A methionine on a helix of cytidine deaminase from Alteromonadales offers a binder something greasy to hold. Around it lie alanines, a leucine and several charged side chains, and next door is a polar loop between two strands. This site is the target for a series of variants of an 81-residue helical minibinder.

The target sequence: MTLNLTAEHKMLLALATKAQKNAHAPYSNFHVGAAILDENAQHHACCNVENAAYPLGQCAEAGAISAMIAAGSKQIKQILIVSPNNNFCPPCGGCRQKIAEFANAETEVHMATKSGDIKTVKFTELLPLAFGFDKKD

The starting binder: SRLLMRELEKVKNRYAVELAKFSSADEPAEIAELAMRFNQAIDRVADRLGVSSPEQKRQVKYIRRRMHDLIKAKVAELSNQ

Modelled complex:
């Protein structure tokens, strides 16, 4: 079987999958990994971290964004989210808004299954009228 | 400036040599981890030389983009073997 993955898809998937293995998800067993390519050609990865007080959990996307910001970058060029099963797992509404803060019209969201199938959409397809203030440039 | 660019290029060249050693037997994750270590090494150079001006930041960004392109080309090359 020939995979039609780009080089960037393969790199992001590998990083997200590695982070996914370390997910702390004892309450759901739903292990998610995320990887970002930023505007400075740097990569960042994280996994979900659950909490016994469920609202205090952090999604993989939020963790990857925090790593990007800590590294001094401000824009998500691409973000890949890997699911623990064969269903595509789009970011939840809250995570879409967190991505929106650092996304632009060109930002791509890659949703990967456990088997490595990837669906890519432009971020605007996930949150077409995202909450935010007008940007000057 | 000239000193910053020289030091950045030394790091890029060192990691390009390591990148060249990868074969189709290696996992893509290993190449992605090389990219992360490269960027950490670039961070150390930038910190050591006190990168602060817009021109210096552009030089750092340029080097990161150059290495990223080399890595993508390598991953594509190995995928076609």
């Amino acid at each position: 079987m020939t995979l039609n993955l780009t080089a960037e898809h393969k790199m992001l998937l590998a990083l997200a999958t590695k982070a996914q293995k370390n997910a702390h998800a004892p309450y759901s067993n739903f292990h998610v990994g995320a990887a970002i390519l930023d505007e400075n050609a740097q990569h960042h990865a994280c996994c979900n971290v659950e909490n016994a007080a469920y609202p205090l959990g952090q999604c993989a996307e939020a963790g990857a964004i925090s790593a990007m910001i800590a590294a001094g970058s401000k824009q998500i060029k691409q973000i890949l989210i890997v699911s623990p099963n064969n269903n595509f797992c789009p970011p939840c509404g809250g995570c879409r808004q967190k991505i929106a803060e650092f996304a632009n019209a060109e930002t791509e969201v890659h949703m990967a299954t456990k088997s490595g199938d990837i669906k890519t959409v432009k971020f605007t397809e996930l949150l077409p009228l995202a909450f935010g203030f007008d940007k000057k440039d | 400036s000239r000193l910053l660019m020289r030091e950045l290029e030394k790091v890029k060249n060192r990691y390009a040599v390591e990148l060249a050693k990868f074969s189709s037997a290696d996992e893509p994750a290993e190449i992605a981890e090389l990219a992360m270590r490269f960027n950490q090494a670039i961070d150390r150079v930038a910190d050591r030389l006190g990168v602060s001006s817009p021109e210096q930041k552009r030089q750092v960004k340029y080097i990161r983009r150059r290495m990223h392109d080399l890595i993508k080309a390598k991953v594509a090359e190995l995928s076609n073997q």

That methionine is the target's M11, and the binder faces the site with its second and third helices. Each design below makes one change to the incumbent, the best design so far, and is compared with it. All structures and binding effects are computed rather than measured, so they may be mistaken.

## Design 1: D43Y

Replacing D43, on the binder's second helix, with tyrosine is predicted to weaken binding. The aspartate only grazes the target's Q42, yet with tyrosine the binder can no longer be placed reliably on the target. So faint a contact does little to explain the result, and D43 stays.

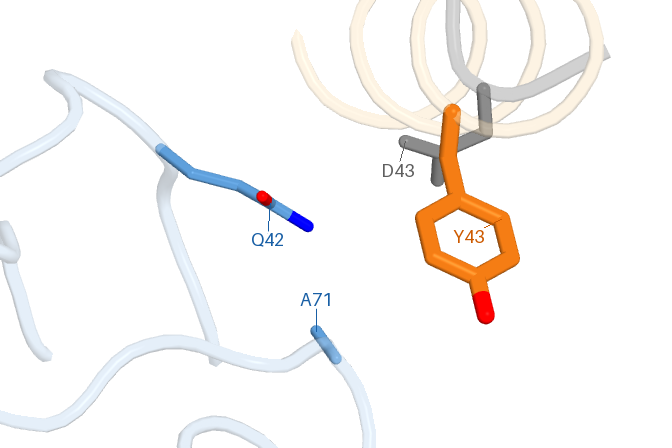
D43Y in close-up, with the old side chain in gray, the new one in orange and target residues Q42 and A71 in blue. Here and below, any dashes link polar atoms that lie close in one sampled model; the text goes by what most predictions agree on, which may be fewer bonds.

## Design 2: V75L

With V75L, on the third helix, predicted affinity falls. Valine nestles among the target's A7, K10 and M11, while the leucine variant yields no trustworthy complex. Both residues are hydrophobic, so the likely issue is shape: leucine reaches farther and may crowd a spot that suits the compact valine.

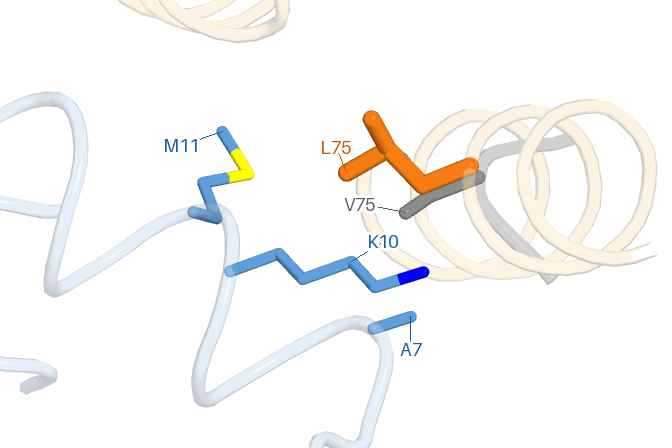
V75L, shown with target residues A7, K10 and M11.

## Design 3: M36H

M36H, on the second helix, is predicted to be deleterious. The methionine lightly brushes the target's L15, and with histidine the binder's placement becomes uncertain. A rigid, polar ring is plausibly a poorer neighbor for leucine than a flexible, nonpolar chain.

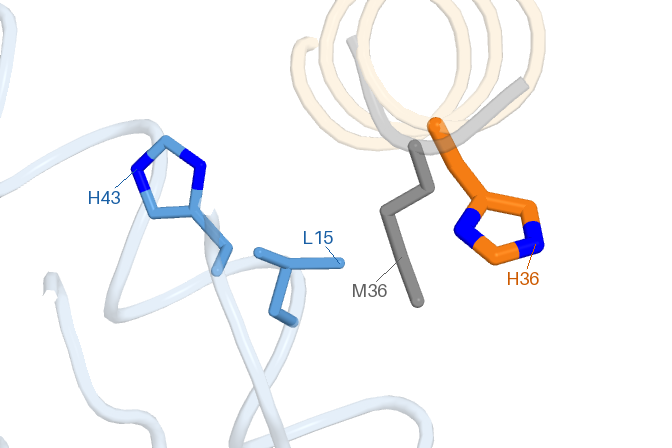
M36H beside the target's L15 and H43.

## Design 4: N39S

Computed binding goes down with N39S, also on the second helix. Asparagine rests against the target's Q42, whereas the serine variant has no dependable bound structure. Serine is still polar, but it may be too short to reach the glutamine.

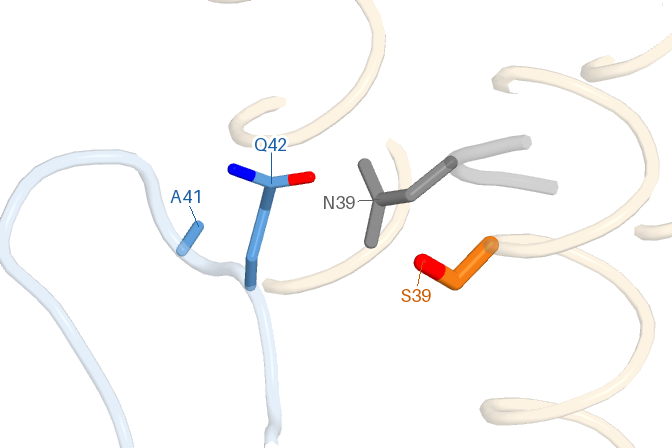
N39S with target residues A41 and Q42.

## Design 5: R65K

R65K, on the third helix, is predicted to be neutral. Arginine skims the target's E39 and A41, and lysine skims only A41. Trading one flexible, positive side chain for another seems to matter little when neither is closely engaged. The incumbent keeps its arginine.

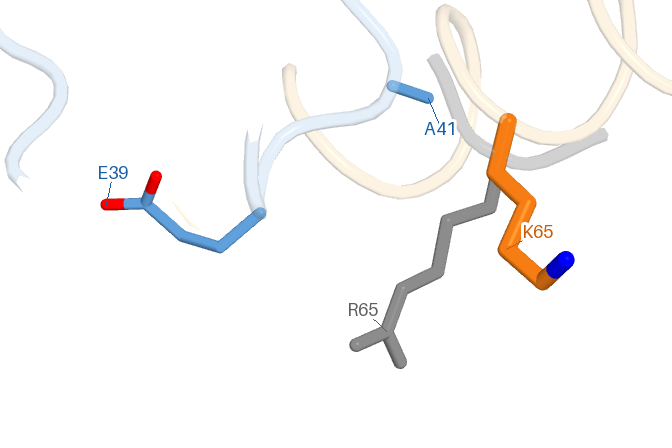
R65K near the target's E39 and A41.

## Design 6: E33D

Predicted affinity decreases with E33D. From the second helix, glutamate lies against the target's K18 and forms a salt bridge with it; the aspartate variant gives no reliable complex. The charge is the same, which points to reach: one methylene less may leave the carboxylate too far from the lysine.

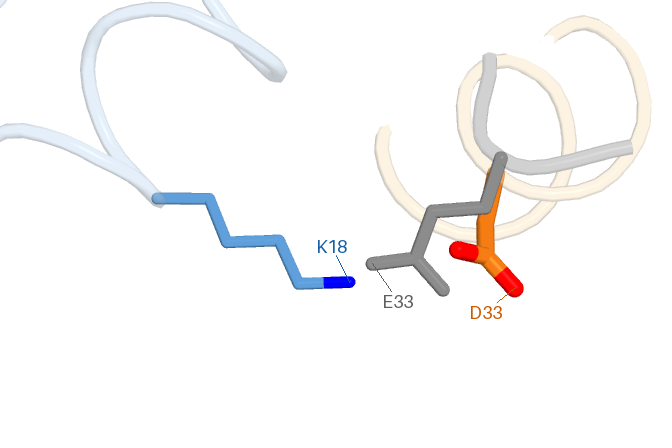
E33D and the target's K18.

## Design 7: A32L

A32L, on the second helix, leaves computed binding about where it was. Alanine sits against the target's M11 and L15, while leucine meets A14 and L15. The larger side chain appears to fit, but it exchanges one hydrophobic partner for another with no net benefit. The change is not carried forward.

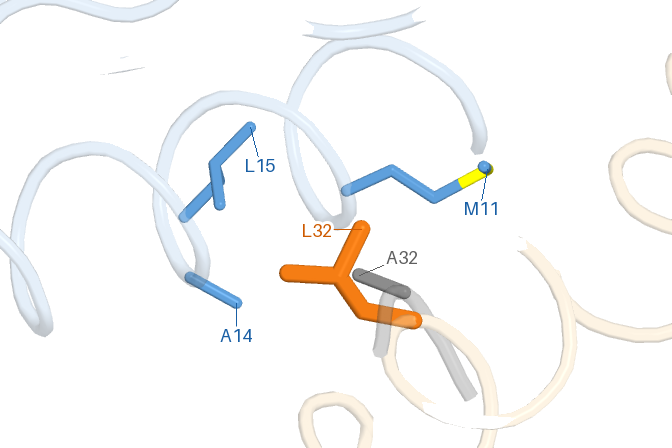
A32L among target residues M11, A14 and L15.

## Design 8: R64S

On the third helix, R64S is predicted to weaken binding. Arginine lies along the target's N40 and Q42 and hydrogen bonds to Q42. With serine, no convincing bound arrangement emerges. Its hydroxyl can form hydrogen bonds too, but probably cannot span the distance that arginine covers.

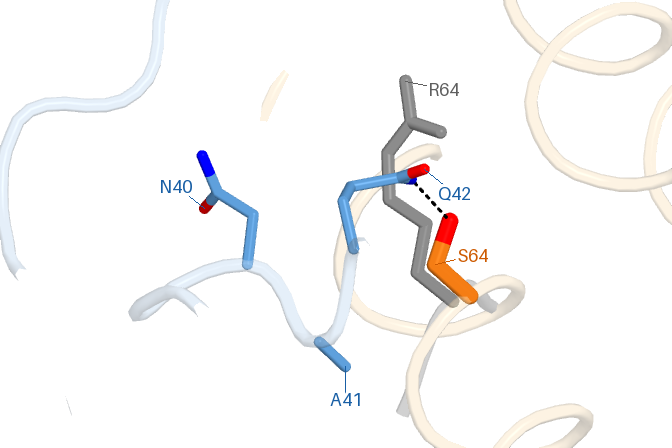
R64S with the target's N40, A41 and Q42.

## Design 9: R64W

Predicted affinity also falls with R64W. The variant cannot be positioned with confidence, so it is unclear what becomes of the contacts with the target's N40 and Q42. Together with the serine result, this suggests that bulk is no substitute for arginine's flexible reach and polar tip. The starting binder remains the incumbent.

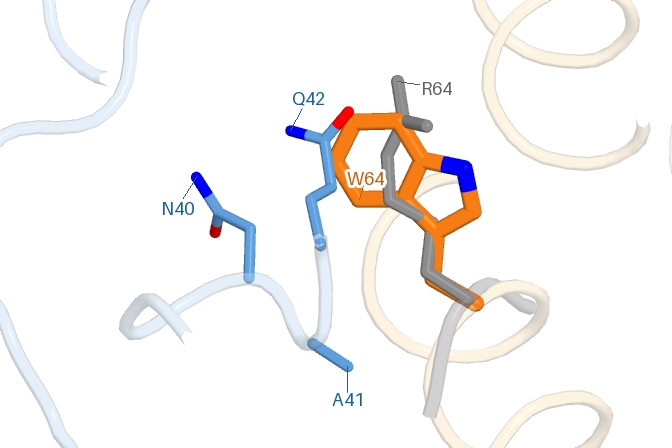
R64W laid onto the earlier design's pose, with target residues N40, A41 and Q42.

## Design 10: P28V

P28V, on the second helix, is predicted to strengthen binding greatly. Proline makes only glancing contact with the target's K10 and A14, whereas valine settles against K10 and M11. Its branched hydrocarbon suits both the methionine and the nonpolar stem of the lysine, which probably explains the gain, though freeing the backbone from proline's ring could also help. This design becomes the incumbent.

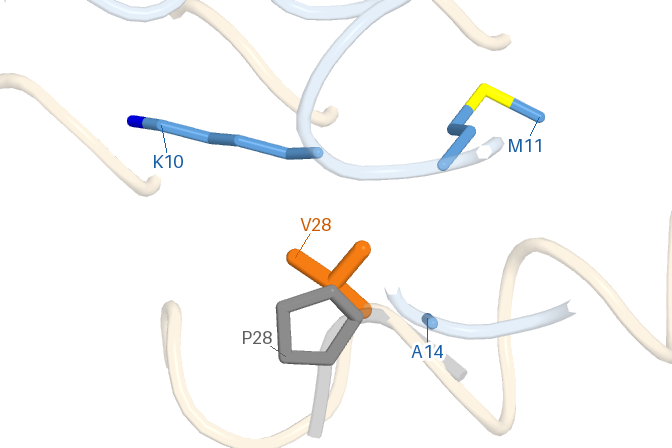
P28V with target residues K10, M11 and A14.

## Design 11: A29L

One position along, predicted affinity rises with A29L. Alanine hardly reaches the target's A14, but leucine lies across A14, L15 and K18, presumably burying more of that helix's nonpolar surface. Nearby, the binder's A32 picks up contact with the target's M11 relative to the incumbent, and the binder's E33 loses its close packing against K18. L29 joins V28 in the new incumbent.

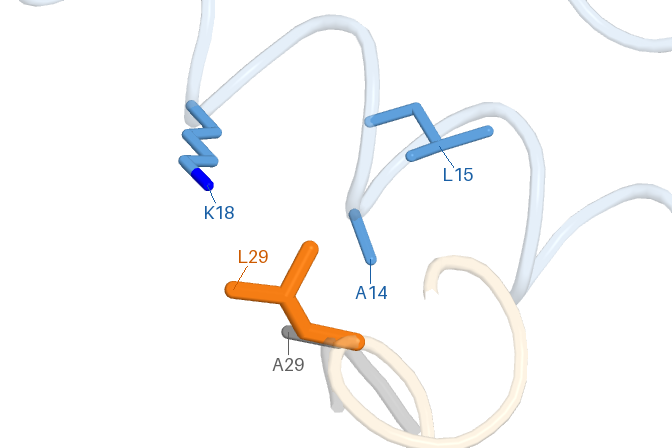
A29L alongside the target's A14, L15 and K18.

## Design 12: R64H

Computed binding goes down sharply with R64H. Histidine still touches the target's Q42, but it lacks arginine's hydrogen bond to that residue and its contact with N40. The binder's K61 now meets N40 instead, while over on the second helix L29 loses the target's L15. The shorter side chain may let the whole binder shift, spreading the damage beyond one position. R64 is retained.

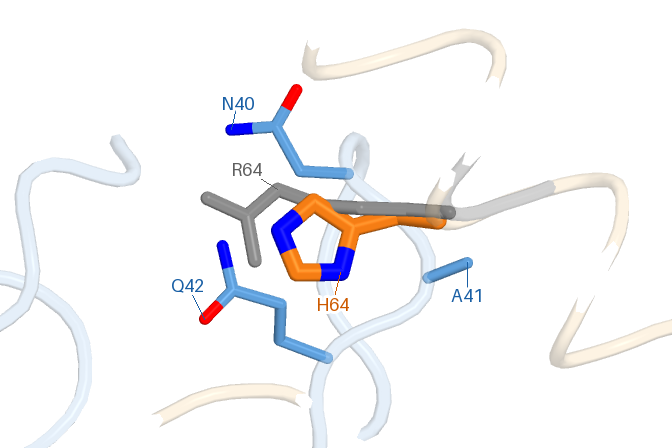
R64H with target residues N40, A41 and Q42.

## Design 13: L29M

L29M is predicted to be strongly deleterious. Methionine keeps leucine's contacts with the target's A14 and K18 but misses L15. Alanine did not reach L15 either, so a reasonable inference is that leucine's forked end fills this spot in a way that neither a methyl group nor an unbranched chain does. The incumbent holds.

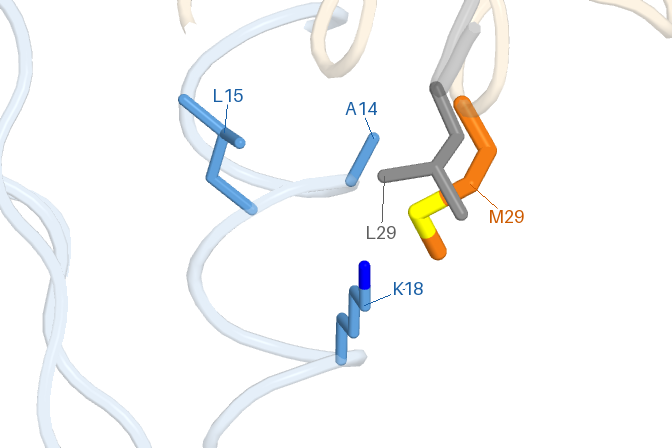
L29M beside target residues A14, L15 and K18.

## Design 14: R65Y

With R65Y, predicted affinity increases. In the incumbent, arginine merely brushes the target's A41. Tyrosine lies against E39, N40 and A41 and makes a hydrogen bond to the backbone of E39. Its broad ring and hydroxyl seem to give the loop a snug, polar-tipped partner that neither arginine nor lysine provides. Y65 is carried forward with V28 and L29.

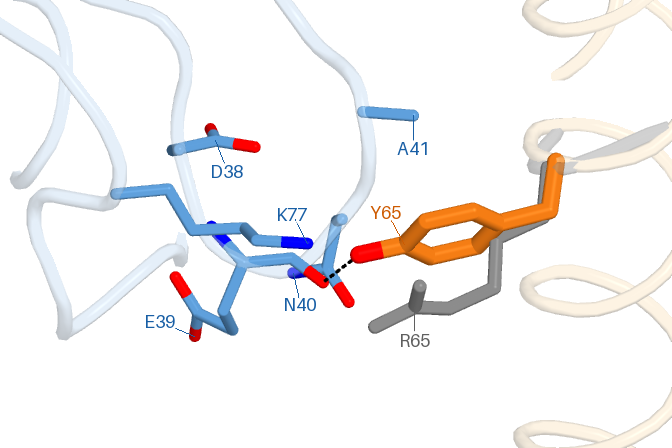
R65Y with the target's D38, E39, N40, A41 and K77.

## Design 15: A32G

A32G is predicted to weaken binding. Alanine's methyl group tucks against the target's M11 and L15, while glycine retains only a trace of contact with L15. The lost packing is a likely cause, and glycine's flexibility may also destabilize the second helix. Alanine stays.

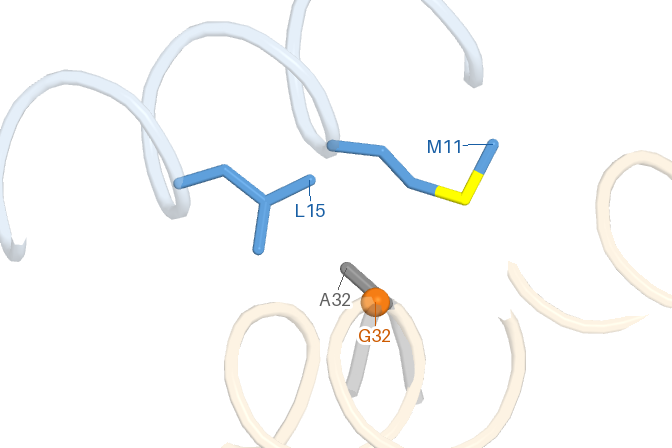
A32G facing target residues M11 and L15.

## Design 16: A35L

Predicted affinity is essentially unchanged by A35L, on the second helix. Alanine is just within reach of the target's M11, and leucine is just within reach of A41 and H43. Neither makes substantial contact, which may be why the added bulk brings nothing. The incumbent is kept.

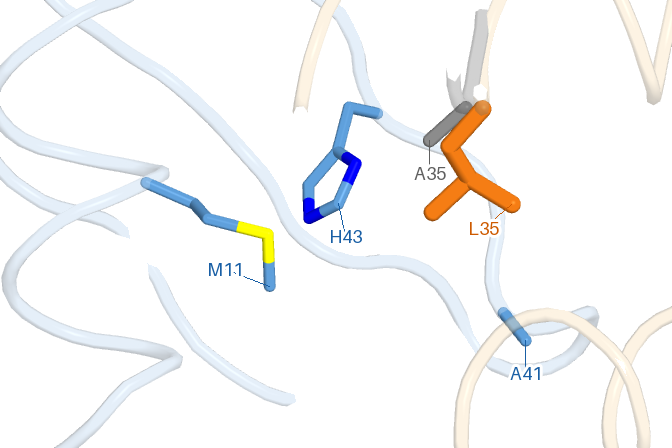
A35L with the target's M11, A41 and H43.

## Design 17: S79M

S79M, near the end of the third helix, is predicted to be neutral. Serine hydrogen bonds to the target's K10, whereas methionine leans against T6 and K10. The added packing appears to offset the lost hydrogen bond, and the change is not adopted.

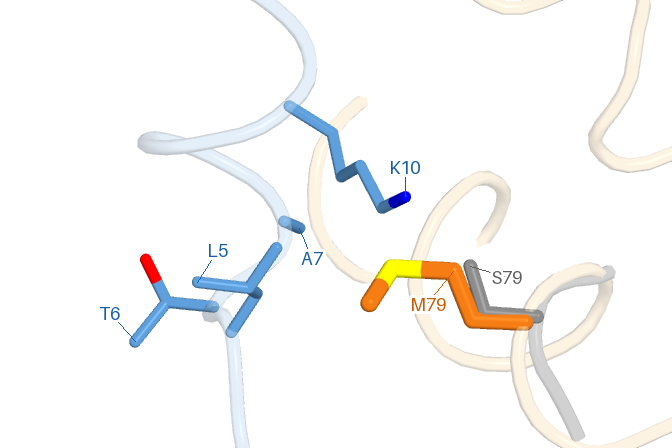
S79M with target residues L5, T6, A7 and K10.

## The overall best design

The best design of the series carries P28V, A29L and R65Y. Its predicted binding is far stronger than that of the starting binder, and its interface is modelled with confidence.

Its sequence: SRLLMRELEKVKNRYAVELAKFSSADEVLEIAELAMRFNQAIDRVADRLGVSSPEQKRQVKYIRYRMHDLIKAKVAELSNQ

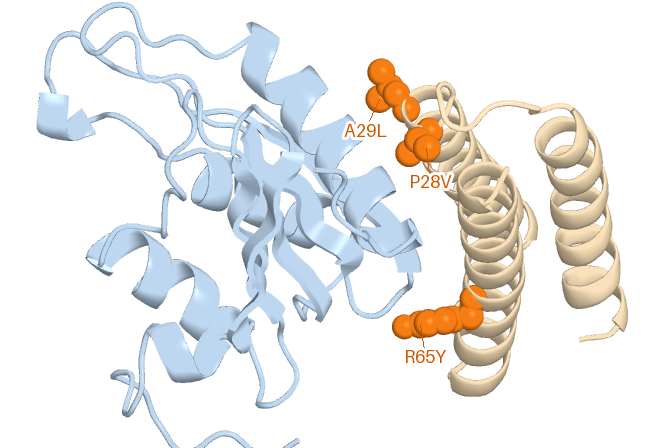
The whole final complex, with the target in pale blue, the binder in pale orange and the side chains that differ from the start as orange spheres.

## What this target wants

Along the target's helix, the predictions favor closely fitted hydrophobic side chains. Valine at binder position 28, against the target's K10 and M11, brings the largest gain. Leucine at 29 covers the target's A14, L15 and K18, and alanine is enough at 32 to meet M11 and L15. The binder's M36 and V75 extend this nonpolar face, and at its edge a full-length glutamate at 33 pairs with the target's K18.

At the target's loop and strands, the predictions favor side chains that combine reach with a polar end. That means arginine at binder position 64 for the target's N40 and Q42, asparagine at 39 for Q42, and tyrosine at 65 to cover the loop and bond to the backbone of E39. The final model keeps R64's packing without its earlier hydrogen bond, so that bond may not be the whole reason arginine is preferred. The binder's H68, I71 and K72 also sit in the interface, but no variant tests them.

There is some latitude at binder positions 35 and 79, and room for leucine at 32. The predictions argue against shortening E33 or N39, putting glycine at 32, histidine at 36 or tyrosine at 43, and replacing R64 with serine, histidine or tryptophan. They also discourage treating hydrophobic residues as interchangeable: V75L and L29M look conservative, yet both lower predicted affinity, the latter steeply.